The target was a DUF5615 domain-containing protein from Cytophagales.

Target sequence: MKFIVDECTGPRVADWLIEKGFDVFSVFRQGRGMKDIQILQKATEEQRIIITNDRDFGELIFKTGLPHKGVIFMRLKDETSGNKVEILSRFFETNIDLINNVNFIVVTEESIRVRMIRKV

Starting nanobody binder, numbered sequentially along the chain: EVQLLESGGGEVQPGGSLRLSCAASGFTVSSYWMSWYRQAPGKQREWVSTIDDSGITLYAESVKGRFTISRDNAKNTLYLQMSSLRAEDTAVYYCAKLNLLDSSGRHLSISWGQGTLVTVKP

This is the structural model for those sequences.
């Protein structure tokens, strides 16, 4: 599996995924200042799952039907990098099949939801 | 008041070309993400192409290499140049303004044109 971690989600999430053995593009480390459309383009071309906690970016992708190869949208009350990694670690341990199936997934401290393709 | 007026649709043979136009008023085209969508008979409306406020473009896989989105800022007009047209490209094509709002409490929305019909005949 390949990932792209947006700038706001930050480098500790990207580093954790690298330690797990995944191919990761960290926008914070490797693409500082990339625009949202460039992230979408790179994710689609390189078949990378997008990890974001940016509400505007997550809602943009879902509501407009723009293409992706999977999205993990973190909507966390506690946005510290430690909490991001803890929540993702628990999600990955029990939900790897959801990640493999090109889904739009919303992750909170309390829940994991697969959002169905929005009709435009 | 936002208005989007599409034109340039019509009948064309397979392999042919058409240029769609979307004249915009009530806003500046270059300040927003502008998109084309299409709806074939009996199907859901689907995304075709986007140009962002910086001029960066993105395309649906089904049209990549055949369609080109562009804009003319002096005319406040969005374009879709379609070439190598196929029967599956038959649809009503819609111009769309993507309303991307910063700050909490706001709703992302899409402003739609009325559509222009493209028919690819055998």
């Amino acid at each position: 599996m390949k990932f792209i971690v947006d700038e706001c989600t930050g480098p500790r999430v990207a580093d954790w995924l690298i330690e797990k053995g995944f191919d990761v593009f960290s926008v914070f480390r490797q693409g500082r200042g990339m625009k949202d459309i460039q992230i979408l383009q790179k994710a689609t071309e390189e078949q990378r799952i997008i990890i974001t906690n940016d509400r505007d970016f997550g809602e943009l992708i879902f509501k407009t039907g723009l293409p992706h190869k999977g999205v993990i949208f973190m909507r966390l009350k506690d946005e510290t990098s430690g909490n991001k990694v803890e929540i993702l670690s628990r999600f990955f341990e029990t939900n790897i099949d959801l990640i493999n199936n090109v889904n739009f997934i919303v992750v909170t401290e309390e829940s994991i939801r697969v959002r169905m393709i929005r009709k435009v | 008041e936002v208005q989007l007026l599409e034109s340039g649709g019509g009948e064309v043979q397979p392999g042919g070309s058409l240029r769609l136009s979307c004249a915009a008023s009530g806003f500046t085209v270059s300040s927003y993400w502008m998109s084309w969508y299409r709806q074939a008979p009996g199907k859901q409306r689907e995304w075709v192409s986007t140009i962002d406020d910086s001029g960066i473009t993105l395309y649906a896989e089904s049209v990549k290499g055949r369609f080109t989105i562009s804009r003319d800022n002096a005319k406040n007009t969005l374009y879709l140049q379609m070439s190598s047209l196929r029967a599956e490209d038959t649809a009503v094509y819609y111009c769309a303004k993507l309303n991307l709002l910063d700050s909490s409490g706001r709703h992302l929305s899409i402003s739609w044109g009325q559509g222009t019909l493209v028919t690819v005949k055998p």

All structures, and the effect of every edit, were predicted by computer rather than measured.

The first variant gave the binder phenylalanine in place of Trp33 in CDR1 and, in CDR2, asparagine in place of Asp52 and glutamate in place of Ser54. Trp33 had rested against the target's Asp36, Ile37 and Leu60, Asp52 against its Ile37, and Ser54 had hydrogen-bonded to its Lys35. With these edits, the complex was predicted to be far less stable than with the parent sequence, meaning the best design so far. No reliable binding arrangement emerged, so the loss could not be traced to one edit, and none was kept.

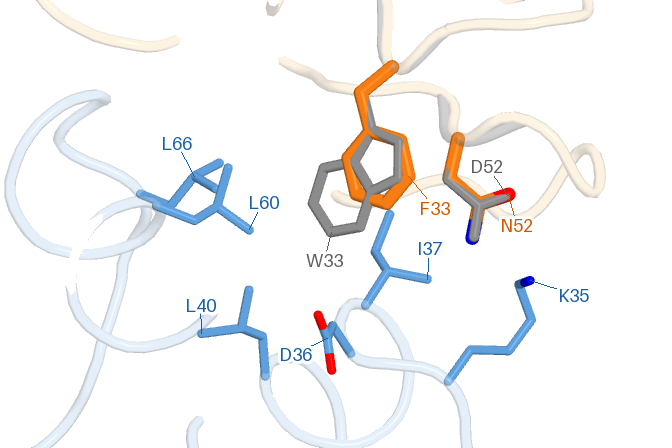
Phenylalanine in place of Trp33 and asparagine in place of Asp52, with old side chains gray, new ones orange and target residues, including Asp36, Ile37 and Leu60, blue. Dashes in these pictures mark polar contacts in a single prediction; some don't hold up in repeat predictions, and the text doesn't count them.

The next variant had arginine in place of Asp102, a CDR3 residue that had only grazed the target's Asp56. Carrying this edit, the binder was predicted to bind better, and it became the parent sequence. Arg102 formed a salt bridge with the target's Asp36. This part of the target is acidic, so the gain may have come from the new charge pair, from removing a repelled carboxylate, or from both.

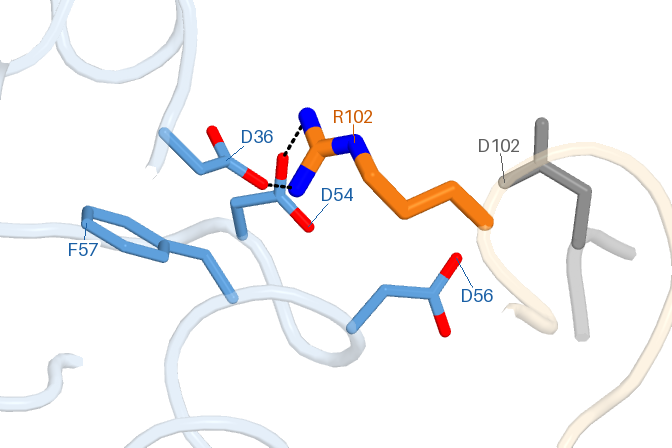
Arginine in place of Asp102, with the target's Asp36, Asp54, Asp56 and Phe57.

Also in CDR3, lysine was tried in place of Leu108, which had lain against the target's Leu60 and Lys63. The variant's predicted affinity, set against the parent sequence, came out about even, and leucine stayed. Lys108 held no lasting contact, but the binder's Arg102 gained a backbone hydrogen bond to the target's Asp56. Small adjustments like this may have offset the lost packing.

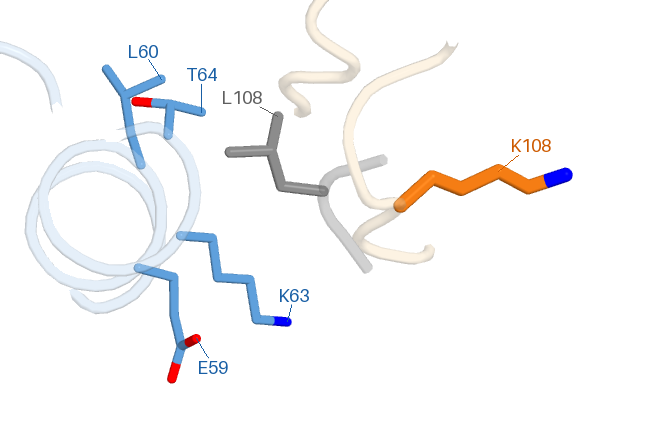
Lysine in place of Leu108, with the target's Glu59, Leu60, Lys63 and Thr64.

Another variant combined leucine in place of Asp52, asparagine in place of Ile56 and phenylalanine in place of Leu108. Both original CDR2 residues had touched the target's Ile37, Ile56 also its Gln38, and Leu108 its Leu60 and Lys63. Predicted binding went down sharply, and the edits were dropped. The binder could not be placed with confidence, leaving no contacts to explain why. Disturbed packing around the target's Ile37 was one possibility.

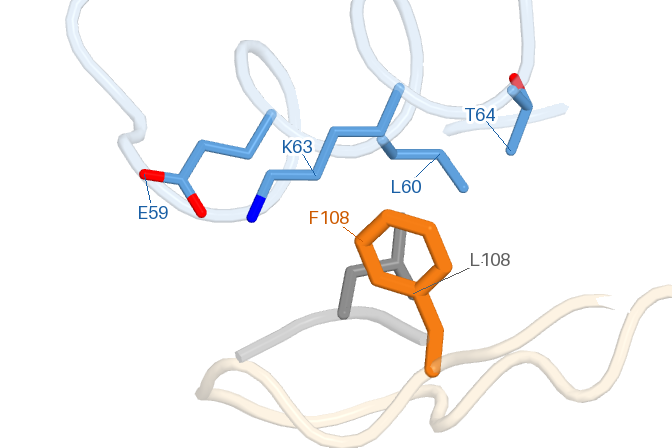
Phenylalanine in place of Leu108, with the target's Glu59, Leu60, Lys63 and Thr64.

Glycine then went in place of the binder's Arg102, the salt-bridge partner of the target's Asp36. With this edit, the complex was expected to be about as stable as before, and the parent sequence kept arginine. Gly102 merely brushed the target's Asp56, while the binder's Leu108 gained contact with the target's Glu59. Since the salt bridge seemed dispensable here, the earlier gain at position 102 probably owed much to removing aspartate from beside an acidic patch.

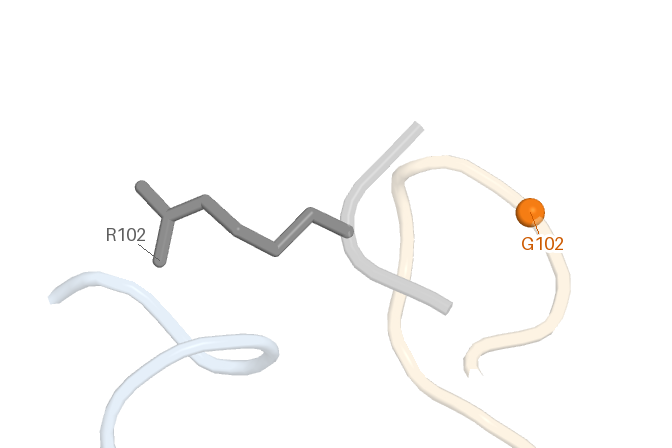
Glycine in place of Arg102, with the old binder overlaid on the new pose and no target residue near enough to draw.

In CDR2, leucine was put in place of Ile56, which had sat against the target's Ile37 and Gln38. Carrying it, the binder was predicted to bind much like the parent sequence, which was retained. Leu56 kept both contacts and reached the target's Lys35, although the binder's Ser54 lost its hydrogen bond to that lysine. The site apparently accepted either branching pattern in a hydrophobic side chain of this size.

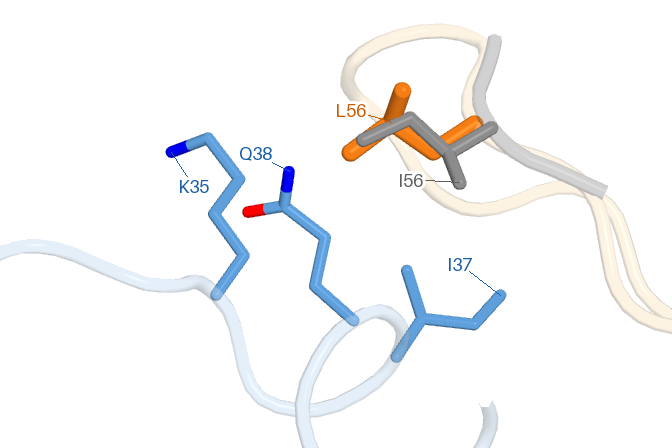
Leucine in place of Ile56, with the target's Lys35, Ile37 and Gln38.

The following variant had methionine in place of Trp33 in CDR1, with isoleucine in place of Leu98 and arginine in place of His107 in CDR3. Trp33 had covered the target's Asp36, Ile37, Leu60 and Leu66, Leu98 had met its Thr64, and His107 had lacked a consistent partner. Computed affinity came out ahead, and all three edits entered the parent sequence.

Met33 lay against just the target's Ile37 and Leu60, Ile98 still met its Thr64, and Arg107 skimmed its Glu59 and Lys63. Elsewhere in the binder, Arg102 gained a salt bridge to the target's Asp56, and Leu108 a backbone hydrogen bond to its Glu59. Flexible methionine may have suited the hydrophobic patch, or CDR3 may have settled closer, but no edit could be credited separately.

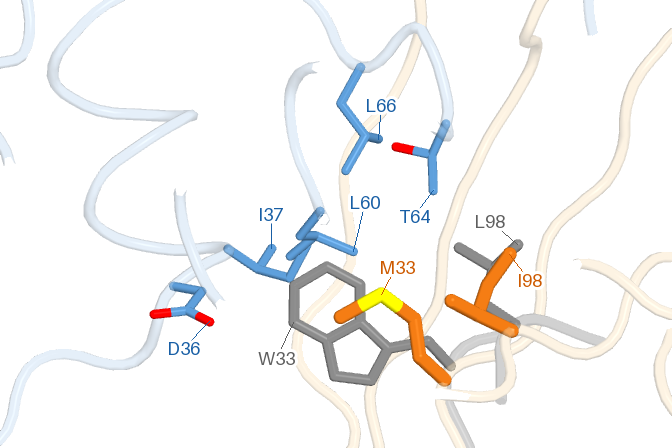
Methionine in place of Trp33 and isoleucine in place of Leu98, with the target's Asp36, Ile37, Leu60, Thr64 and Leu66.

Next came lysine in place of Asp52, tyrosine in place of Arg106 and glutamate in place of Leu108. Asp52 had touched the target's Ile37, and Arg106 in CDR3 had made no regular contact. Leu108 had leaned on the target's Leu60, Lys63 and Thr64, besides its backbone bond to Glu59. Modelled binding fell steeply, and the variant was discarded. No dependable structure of the complex was obtained. Placing new charges against hydrophobic residues could have been costly, though this remained a guess.

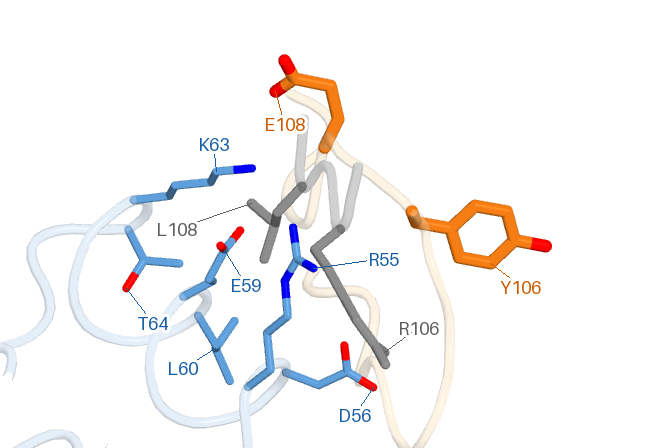
Glutamate in place of Leu108 and tyrosine in place of Arg106, with target residues including Arg55, Glu59, Leu60 and Lys63.

One variant spanned all three loops, with phenylalanine in place of Val29, asparagine in place of Asp53 and threonine in place of Ser109. Of the old residues, only Asp53 had reached the target, lightly, at Lys35. Once the binder acquired these edits, the complex was predicted to be about as stable as before, and they were not adopted. None of the new residues engaged the target consistently, which probably explained the lack of effect.

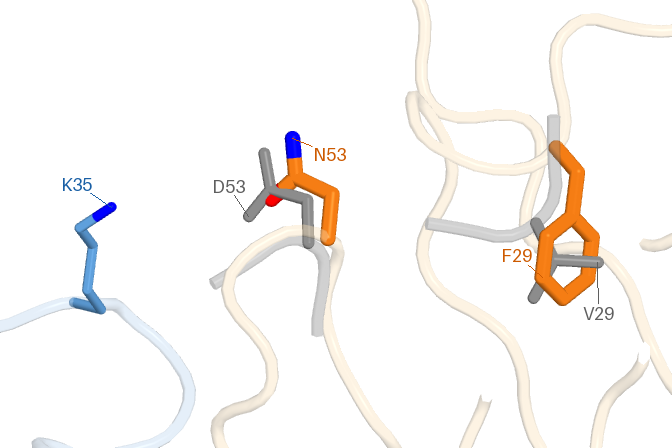
Asparagine in place of Asp53 and phenylalanine in place of Val29, with the target's Lys35.

Threonine in place of Ser109 was also tried alone, at a CDR3 position with no settled target partner. Carrying this edit, the binder was expected to bind like the parent sequence, so serine remained. Thr109 found no partner either, and its extra methyl group seemed to matter little.

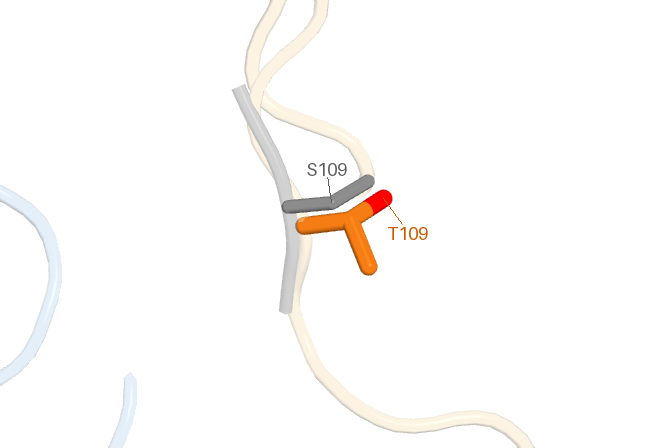
Threonine in place of Ser109, with no target residue close enough to show.

Phenylalanine in place of Val29 and asparagine in place of Asp53 returned, now with valine in place of Leu101 in CDR3. Among the old residues, the only contact had been Asp53 grazing the target's Lys35. This variant's predicted affinity came out ahead, and it became the parent sequence.

Phe29 and Asn53 stayed off the interface, and Val101 only brushed the target's Asp56. However, the binder's Arg102 switched a salt bridge from the target's Asp56 to its Asp54, and the binder's Ser103 gained a backbone hydrogen bond to that Asp56. Because the other two edits had appeared neutral before, valine was the likeliest cause, although it was never tried alone. Its branching close to the backbone may have reshaped the loop against the acidic patch.

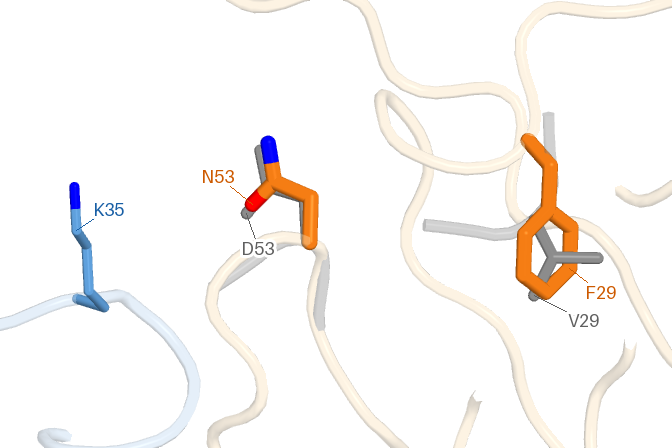
The target's Lys35, shown with asparagine in place of the binder's Asp53 and phenylalanine in place of its Val29.

The binder then received phenylalanine in place of Ser54, asparagine in place of Ile98 and lysine in place of Arg102. Ser54 had skimmed the target's Lys35, Ile98 had pressed on its Thr64, and Arg102 had paired with its Asp36 and Asp54. Predicted binding dropped a long way, and the parent sequence stood.

Phe54 lay against the target's Lys35 and Lys102 preserved both salt bridges, but Asn98 hardly reached the target's Thr64. The backbone hydrogen bonds to the target's Asp56 and Glu59 also vanished. Keeping the charge pairs was evidently not enough, perhaps because CDR3 no longer sat as snugly.

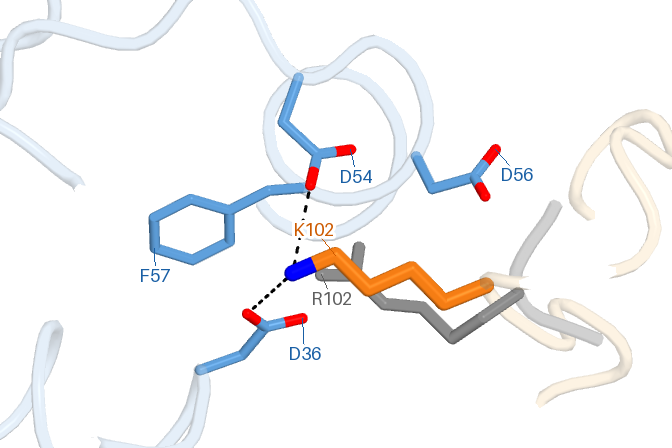
Lysine in place of Arg102, with the target's Asp36, Asp54, Asp56 and Phe57.

Three aromatic residues were introduced together: phenylalanine in place of Asp52, tyrosine in place of Thr57 and tryptophan in place of Leu108. In CDR2, Asp52 had touched the target's Ile37, and Thr57 had grazed its Ile37 and Gln41. Leu108 had nestled against the target's Glu59, Leu60 and Lys63. With these edits, the modelled complex was much less stable, and none was carried forward.

The binder shifted on the target. Phe52 moved to the target's Gln41 and Thr44, Tyr57 had no stable partner, and Trp108 stayed on the same helix. The binder's Met33 and Trp47 lost the target's Leu60 and Leu66, respectively, suggesting that the added bulk had pushed it out of register.

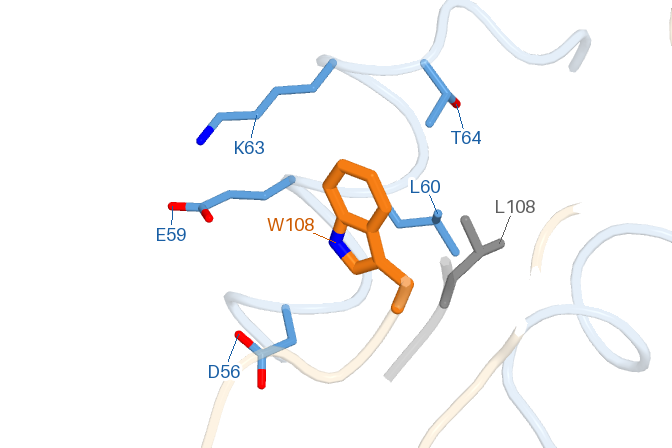
Tryptophan in place of Leu108, with the old binder overlaid on the new pose and the target's Asp56, Glu59, Leu60, Lys63 and Thr64.

A further variant had leucine in place of Ile56, leucine in place of Ile98 and glycine in place of Arg102. Ile56 had contacted the target's Lys35, Ile37 and Gln38, Ile98 its Thr64, and Arg102 its Asp36, Asp54 and Asp56. Carrying these edits, the binder was predicted to bind far worse than the parent sequence, and they were set aside.

Both leucines kept their predecessors' contacts, but Gly102 left the interface. The binder's Leu100 also lost the target's Asp56, and Leu108 its backbone bond to the target's Glu59. Although glycine had been tolerated earlier, arginine may have mattered more in the remodelled loop. The leucines could also have contributed.

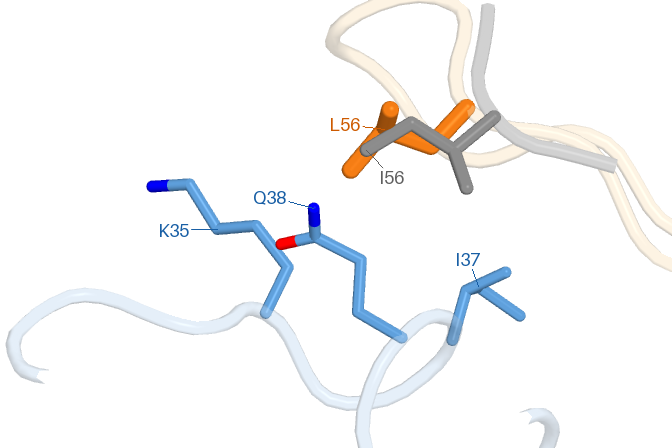
Leucine in place of Ile56, beside the target's Lys35, Ile37 and Gln38.

Glutamine in place of Ile110 was a single edit to a CDR3 residue that had rested on the target's Thr64. Set against the parent sequence, its computed affinity came out far behind, so isoleucine stayed. The binder's placement became too uncertain to read contacts from. A polar amide probably could not replace isoleucine's hydrophobic packing, whether against the threonine or within the loop.

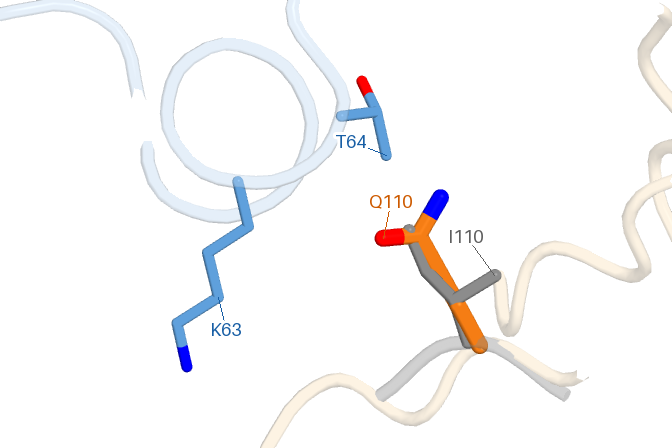
Glutamine in place of Ile110, with the target's Lys63 and Thr64.

Leucine in place of Ile98 and glycine in place of Arg102 were also combined with lysine in place of Val101. Ile98 had met the target's Thr64, Val101 had brushed its Asp56, and Arg102 had bridged its Asp36 and Asp54. Expected binding went down heavily, leaving the parent sequence unchanged. Leu98 still met the target's Thr64, but Lys101 and Gly102 only grazed its Asp56. A neighbouring positive charge thus did not restore the salt bridges. Their loss was a plausible cause, but could not be separated from the other edits.

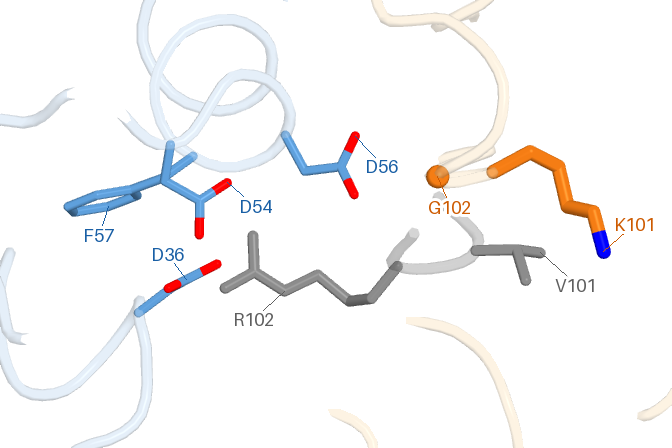
Glycine in place of Arg102 and lysine in place of Val101, with the target's Asp36, Asp54, Asp56 and Phe57.

The best design overall differed from the start by carrying Phe29, Met33, Asn53, Ile98, Val101, Arg102 and Arg107, and it was predicted to bind far better.

Final binder sequence: EVQLLESGGGEVQPGGSLRLSCAASGFTFSSYMMSWYRQAPGKQREWVSTIDNSGITLYAESVKGRFTISRDNAKNTLYLQMSSLRAEDTAVYYCAKINLVRSSGRRLSISWGQGTLVTVKP

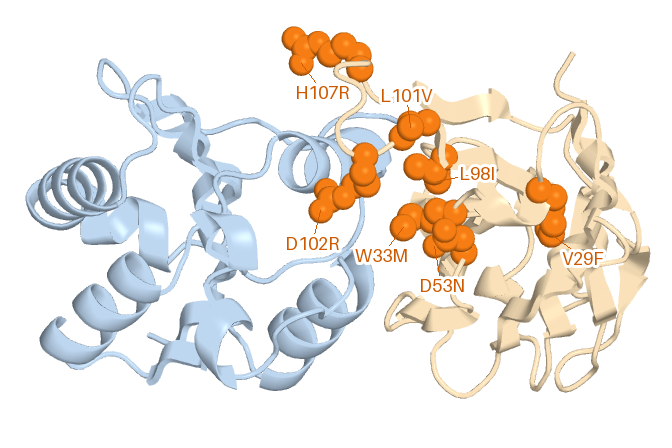
The whole final complex, with the target pale blue, the binder pale orange and side chains that differ from the start as orange spheres.

Overall, the predictions favored a binder that laid medium-sized hydrophobic side chains on the target's helices: Met33 on Ile37 and Leu60, isoleucine or leucine at 56 on Ile37 and Gln38, Leu100 and Leu108 on Leu60, and Ile98 and Ile110 on Thr64. The binder's unedited framework also contributed, with Tyr37 hydrogen-bonded to the backbone of the target's Thr64, Trp47 against its Leu66 and Pro67, and Lys64 paired with its Glu45. Facing the target's Asp36, Asp54 and Asp56, the favored CDR3 carried Val101 and Arg102 and lay close enough to form backbone hydrogen bonds.

The predictions disfavored aspartate at binder position 102 and, strongly, glutamine at 110. Every variant that replaced the binder's Asp52, or its Ile98 and Arg102 together, also fared far worse, though always alongside other edits, so preserving those residues was the safer choice.